# Substitutions in a minibinder against a Ruminococcus DUF4314 protein

The target was a DUF4314 domain-containing protein from Ruminococcus.

Target sequence: MRIPSRNEVESYRSRYPAGTRICCDCMSDDPRPVPPGTTGTVMGVDDMCSIMVSWDNGQGLSLVPGVDSFHVISQEESQSEAHDMGMQL

Starting binder: GYIPVVSAERTFEKDGKTYTMRVSRLKSGNLKAQIFDENGKLLIFAIEASKEDLIASIKTQPQFKLLFSSPEGKAVRDDDDFYDEVVNN

A model of the two together, with the target as the first chain:
């Protein structure tokens, strides 16, 4: 079983901090995969570099980088065309 | 946010280290499982609609396999007691 280095784990934690909005593109090797397009919120990254996600469909299921496909949804990017003076300065 | 209706915690020992497992029944009816190390660090997180799916989701996680699986046995016996207490109550 491969164990990531501390630097590798910290790199993932920096890229996917808790609260990050994320979208599943493909989850193929799970018994109950979330469907493509499902969004969720990152709860944290574990010591195996799995990204723990609370999915909007009610599941709590991790993403495995290099196995599952996903992308980060920036609230700034996803809302940029519709944004006004709300939370943005 | 999921607000737990019922939760139970149990401690268990593996390889000289102490862990805490918390199982919660949420208002949605879903079950949440968390495993913490002795310092309170979240190691395992899952939310599923049934006990069977919750157990399967936990056991497939690389971090669970790293820490708790053995070639001989699958689980800490107290896990079944926790699940039964929370799920059936």

All structures and binding effects described here were predicted by computation, not measured.

## I47T

According to the prediction, I47T made the binder much worse at holding the target. I47, on the binder's fourth strand, had rested against target G60 and shared a backbone hydrogen bond with it. The mutant had no reliable bound structure. Threonine keeps isoleucine's branched shape, so the missing hydrophobic bulk may have mattered.

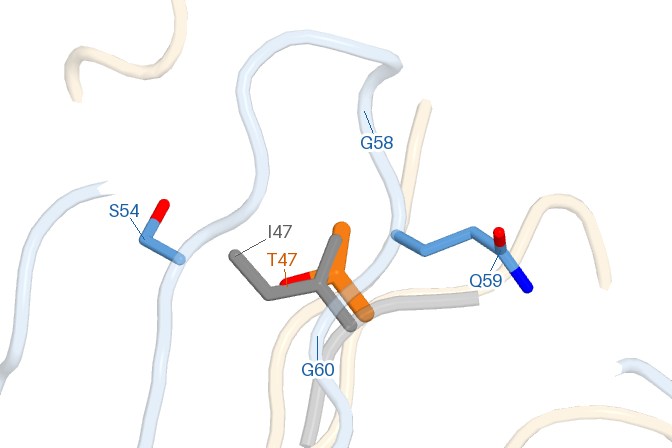
I47T beside target Q59 and G60, with the old side chain gray, the new one orange and target residues blue. Each close-up shows one of several predicted models, with close polar atoms joined by dashes; the discussion ignores those that don't recur across predictions.

## Q63P

The Q63P mutant showed a large drop in predicted binding. In the binder's second helix, Q63 had lain against target D46 and D47 and hydrogen-bonded to the D47 backbone. No convincing complex emerged with proline, which probably could neither reach as far nor follow the binder's P62 without straining the helix.

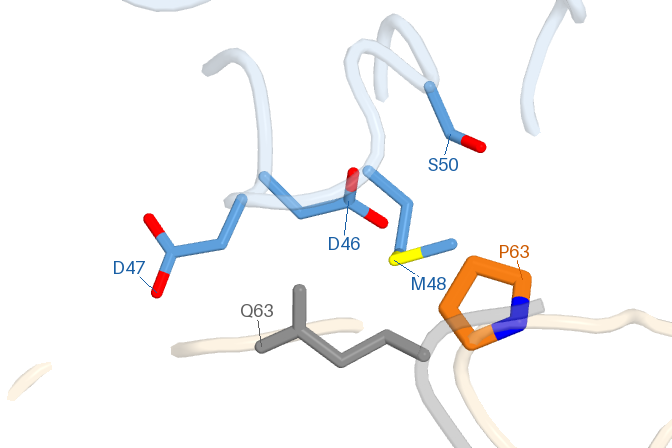
Q63P near target D46, D47 and M48.

## I47S

Modeling suggested that, upon I47S, the binder lost affinity. The isoleucine that had covered target G60 again gave way to a small polar residue, and again the binding mode was uncertain. That fit a need for hydrophobic bulk, though it did not explain why serine cost less than threonine.

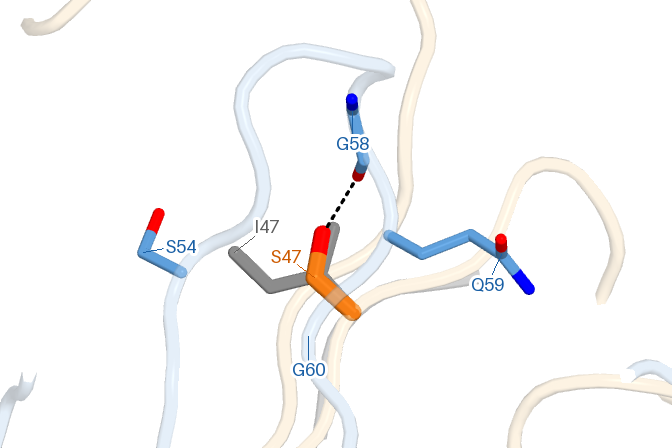
I47S beside target G58, Q59 and G60.

## I44T

Predicted binding was stronger for I44T than for the baseline. On the fourth strand, I44 had made no consistent target contact, and threonine only grazed target D46 and M52. Elsewhere, binder A56 settled against target P31, while binder K41 and Q63 lost their salt bridge and hydrogen bond to target D47. These mixed changes offered no clear explanation. The mutant became the baseline.

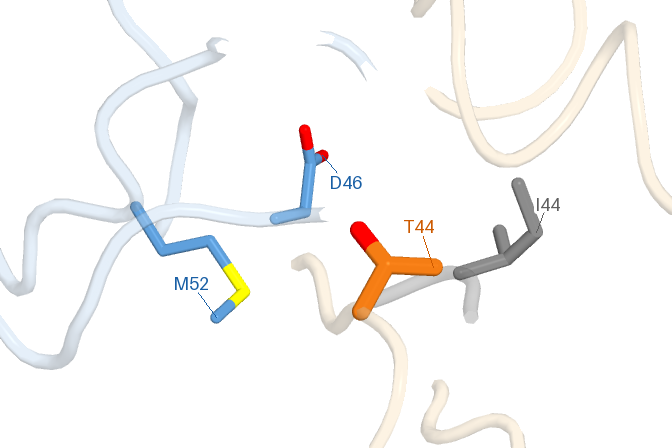
I44T near target D46 and M52.

## Q34F

Q34F was expected to weaken binding severely. Q34, on the binder's third strand, had no lasting contact with the target, yet the phenylalanine mutant could not be placed with confidence. The ring may have crowded its neighbors, but no lost contact at this position accounted for the result.

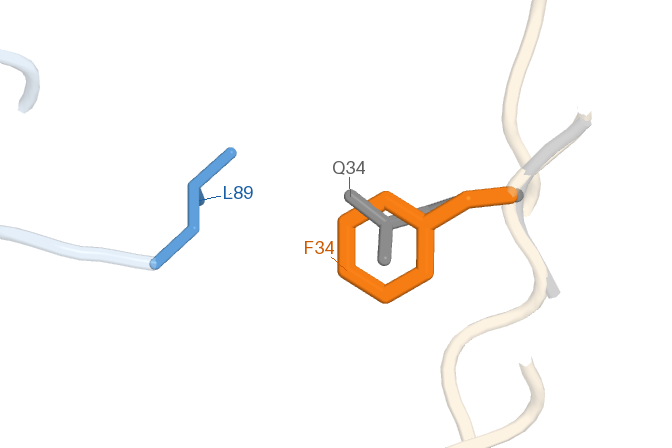
Q34F, laid onto the earlier design's pose, with target L89.

## E48P

The prediction made E48P far worse at holding the target. E48, on the fourth strand, had formed a salt bridge with target R32 and a hydrogen bond with target Q59. The mutant yielded no dependable complex. Proline offers neither interaction, and it may also have distorted the strand beside I47.

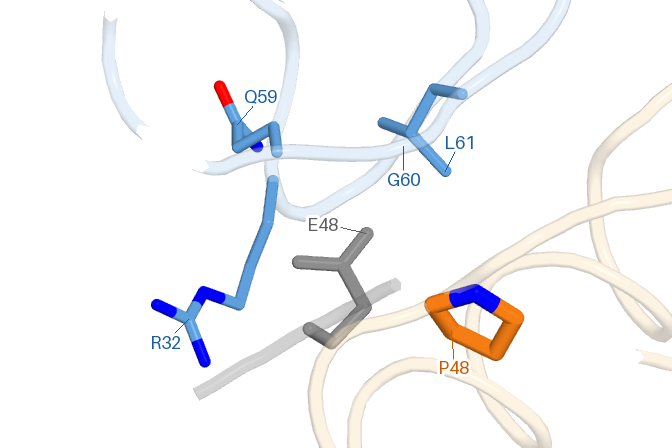
E48P near target R32, Q59 and L61.

## S57L

S57L sharply reduced predicted binding. S57, in the binder's first helix, had only brushed target P31 and L61, and with leucine the binder found no well-defined position on the target. Perhaps the space was too tight for a larger side chain.

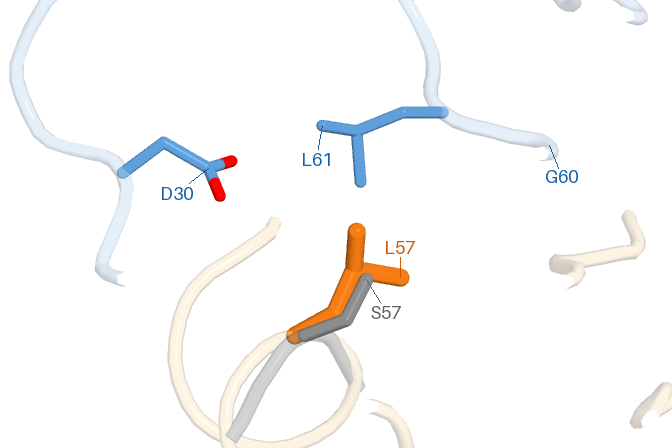
S57L, laid onto the earlier design's pose, near target D30, G60 and L61.

## Q63M

Upon Q63M, the binder gained a great deal of modeled affinity. In the baseline, Q63 lay against target D46 and M48. Methionine kept both contacts and added target D47, while binder L42 picked up target L89. Unlike proline, methionine is long, flexible and comfortable in a helix, and its nonpolar chain probably suited M48 better than an amide did. This substitution joined I44T in the baseline.

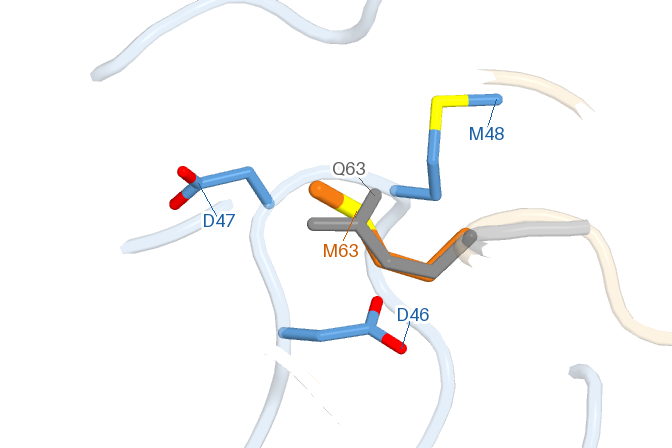
Q63M against target D46, D47 and M48.

## N30D

Computed binding for N30D was far below that of the baseline. N30, on the binder's third strand, had hydrogen-bonded to the backbone of target G58, and the mutant had no trustworthy bound structure. Asparagine can donate a hydrogen bond to a backbone carbonyl, whereas charged aspartate cannot, which plausibly explained the cost of so small a change.

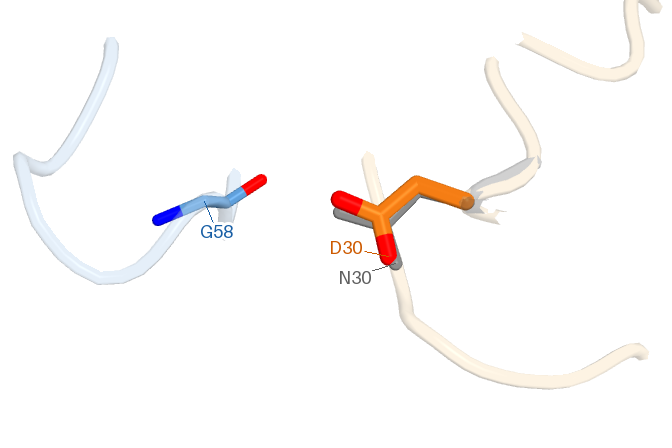
N30D, laid onto the earlier design's pose, beside target G58.

## Q61R

Q61R was expected to leave binding about as it was. Q61, in the loop between the binder's first two helices, had hydrogen-bonded to the backbone of target S62. Arginine kept that bond, leaned on target L61 and formed salt bridges with target D30 and D68. The cost of stripping water from these charges may have canceled the gain, and the baseline kept glutamine.

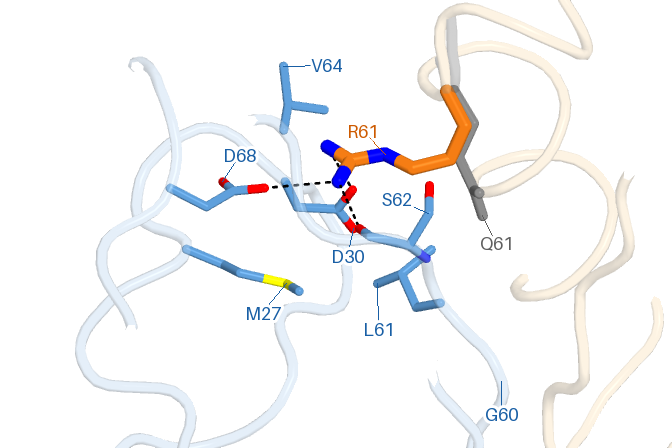
Q61R among target D30, L61, S62 and D68.

## Q61D

By the prediction, Q61D held the target much less well. Where glutamine had reached the backbone of target S62, aspartate left no credible complex. It was shorter, could not donate a hydrogen bond as glutamine and arginine could, and was probably repelled by target D30 and D68.

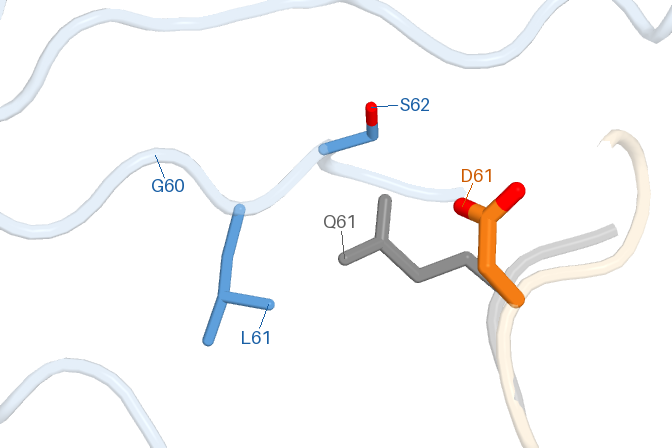
Q61D near target G60, L61 and S62.

## I47L

The I47L mutant reduced predicted binding relative to the baseline. Leucine preserved the backbone hydrogen bond with target G60, but its packing shifted from G60 to target Q59. Binder E48 regained a salt bridge to target R32 that the baseline had lost, while binder N30 lost its bond to target G58. Taken with threonine and serine, this suggested that both isoleucine's shape and its hydrophobicity counted.

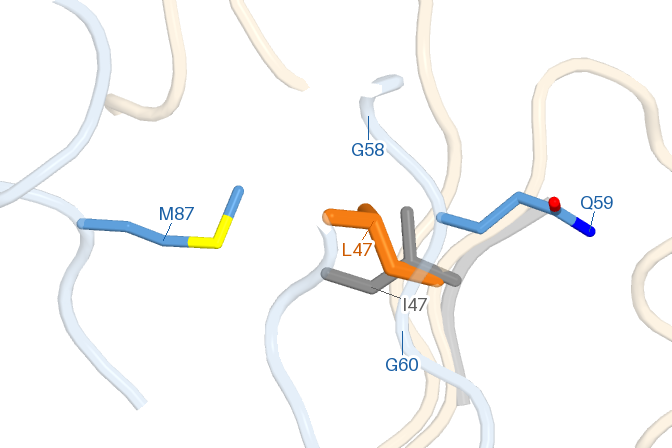
I47L beside target G58, Q59 and G60.

## K32E

Modeling suggested that the binder retained its affinity upon K32E. K32, on the third strand, had hydrogen-bonded to the backbone of L89, the target's last residue. Glutamate made no persistent contact, and binder L42 also let go of L89. Holding this possibly mobile tail seemed to be worth little, and the baseline was unchanged.

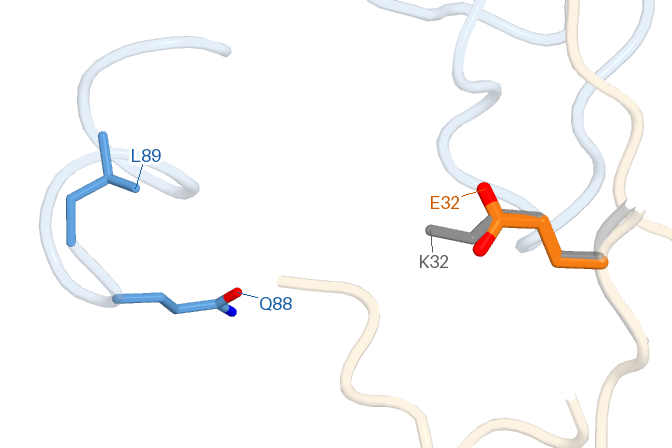
K32E near target Q88 and L89.

## T60Y

Predicted binding for T60Y was level with the baseline. T60, in the binder's first helix, had made only glancing contact with target D30 and P31. Tyrosine lay against both and reached target D29. Binder I47 also gained contact with target Q59, while binder L42 lost target L89. Covering more surface brought no evident benefit, and the substitution was not kept.

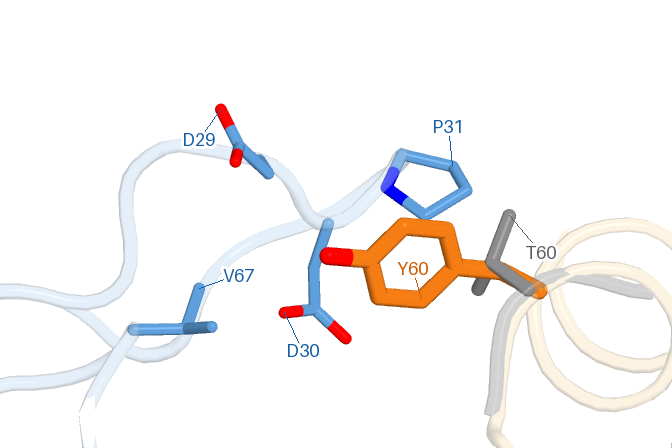
T60Y against target D29, D30 and P31.

## T60I

T60I was expected to improve binding. Isoleucine turned threonine's light touch on target D30 and P31 into close packing. Around target R32, binder E48 recovered its salt bridge and binder D53 lost its packing. A compact hydrophobic side chain may have fitted the P31 ring better than either threonine or the large tyrosine. The baseline now carried I44T, Q63M and T60I.

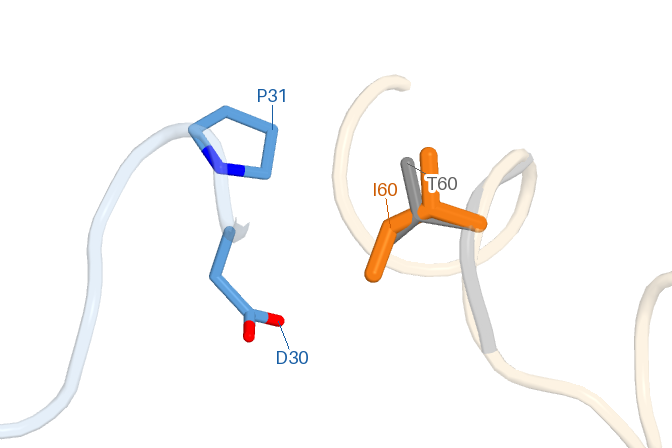
T60I against target D30 and P31.

## Y2L

In the prediction, Y2L left the binder no better or worse at holding the target. Y2, in the binder's N-terminal loop, had hydrogen-bonded to the backbone of target W55, and leucine made no regular contact in its place. That bond appeared dispensable, and the baseline kept tyrosine.

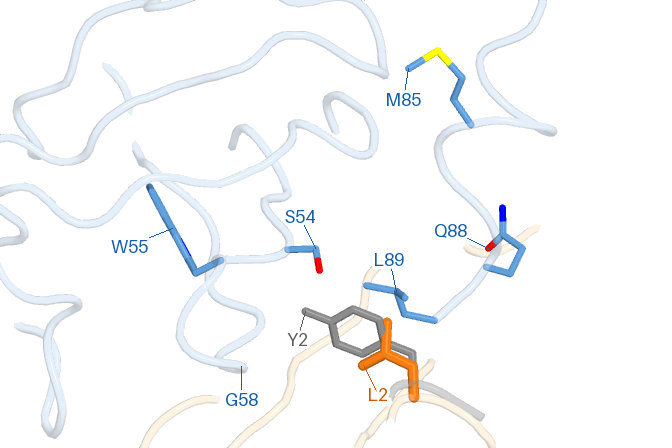
Y2L near target S54, W55 and G58.

## Q34E

The Q34E mutant did essentially nothing to predicted binding and was not carried forward. Neither glutamine nor glutamate engaged the target consistently from this third-strand position. Since their shapes are nearly identical, the earlier trouble with phenylalanine may have come from its bulk or hydrophobicity.

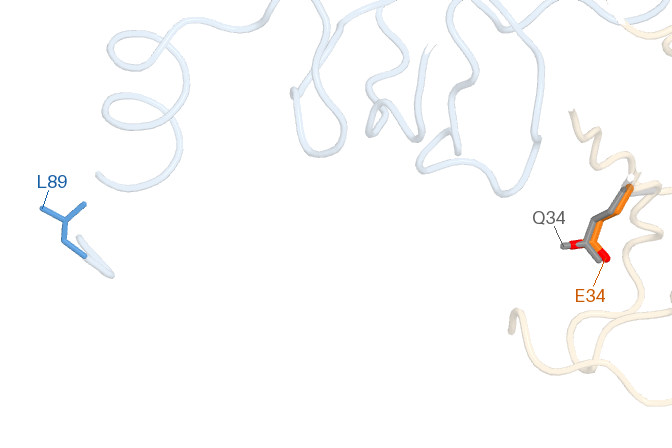
Q34E with target L89.

## D53E

Upon D53E, the modeled affinity stayed about the same. In the baseline, D53 of the first helix only skimmed target R32, whereas the longer glutamate lay against it and formed a salt bridge. Binder E48 already paired with that arginine, so a second acid may have had little to add. The baseline stood.

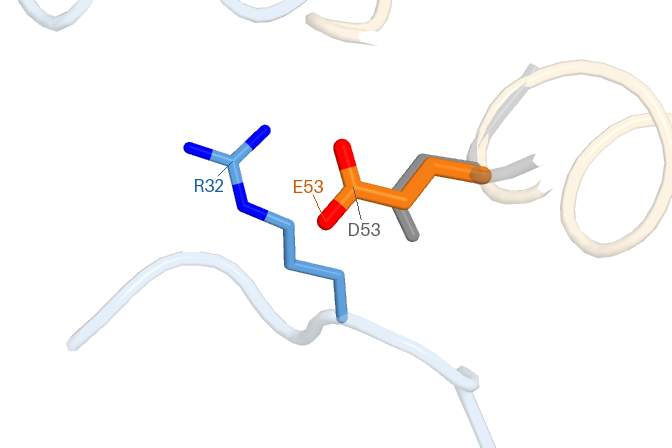
D53E beside target R32.

## The resulting design and what the target wants

The best design combined I44T, T60I and Q63M. It had a confidently modeled interface and was predicted to bind far better than the starting binder.

Final binder: GYIPVVSAERTFEKDGKTYTMRVSRLKSGNLKAQIFDENGKLLTFAIEASKEDLIASIKIQPMFKLLFSSPEGKAVRDDDDFYDEVVNN

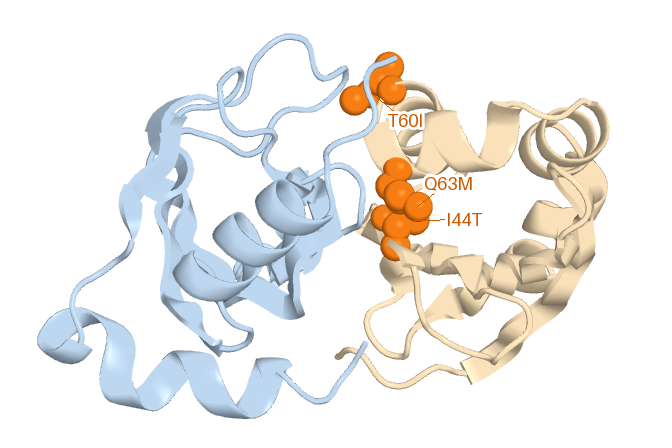
The whole final complex, with the target pale blue, the binder pale orange and the side chains that differ from the start as orange spheres.

The predictions favored a binder whose fourth strand paired with the target backbone at G60, with isoleucine at position 47. On either side, binder F45 covered target M43 and M52, although it was never varied, and binder E48 supplied an acid for target R32. Binder position 30 appeared to need a hydrogen-bond donor for target G58, and position 61 did best with a long neutral or positive side chain.

In the helices, the predictions favored well-fitted hydrophobic residues. Methionine at binder position 63 gave the largest gain, lying across target D46, D47 and M48. It was flanked by binder P62 and L66, which also met M48, with L66 extending to target M1 and I3. Isoleucine at binder position 60 joined A56 over target P31. Threonine was preferred to isoleucine at position 44, for reasons that stayed unclear.

The changes to avoid in the binder, by these predictions, were proline at 48 or 63, aspartate at 30 or 61, bulky hydrophobic replacements at 34 or 57, and small polar residues or even leucine at 47. Extra salt bridges from positions 53 and 61 brought no clear gain, and the hydrogen bonds from positions 2 and 32 could be given up at little predicted cost.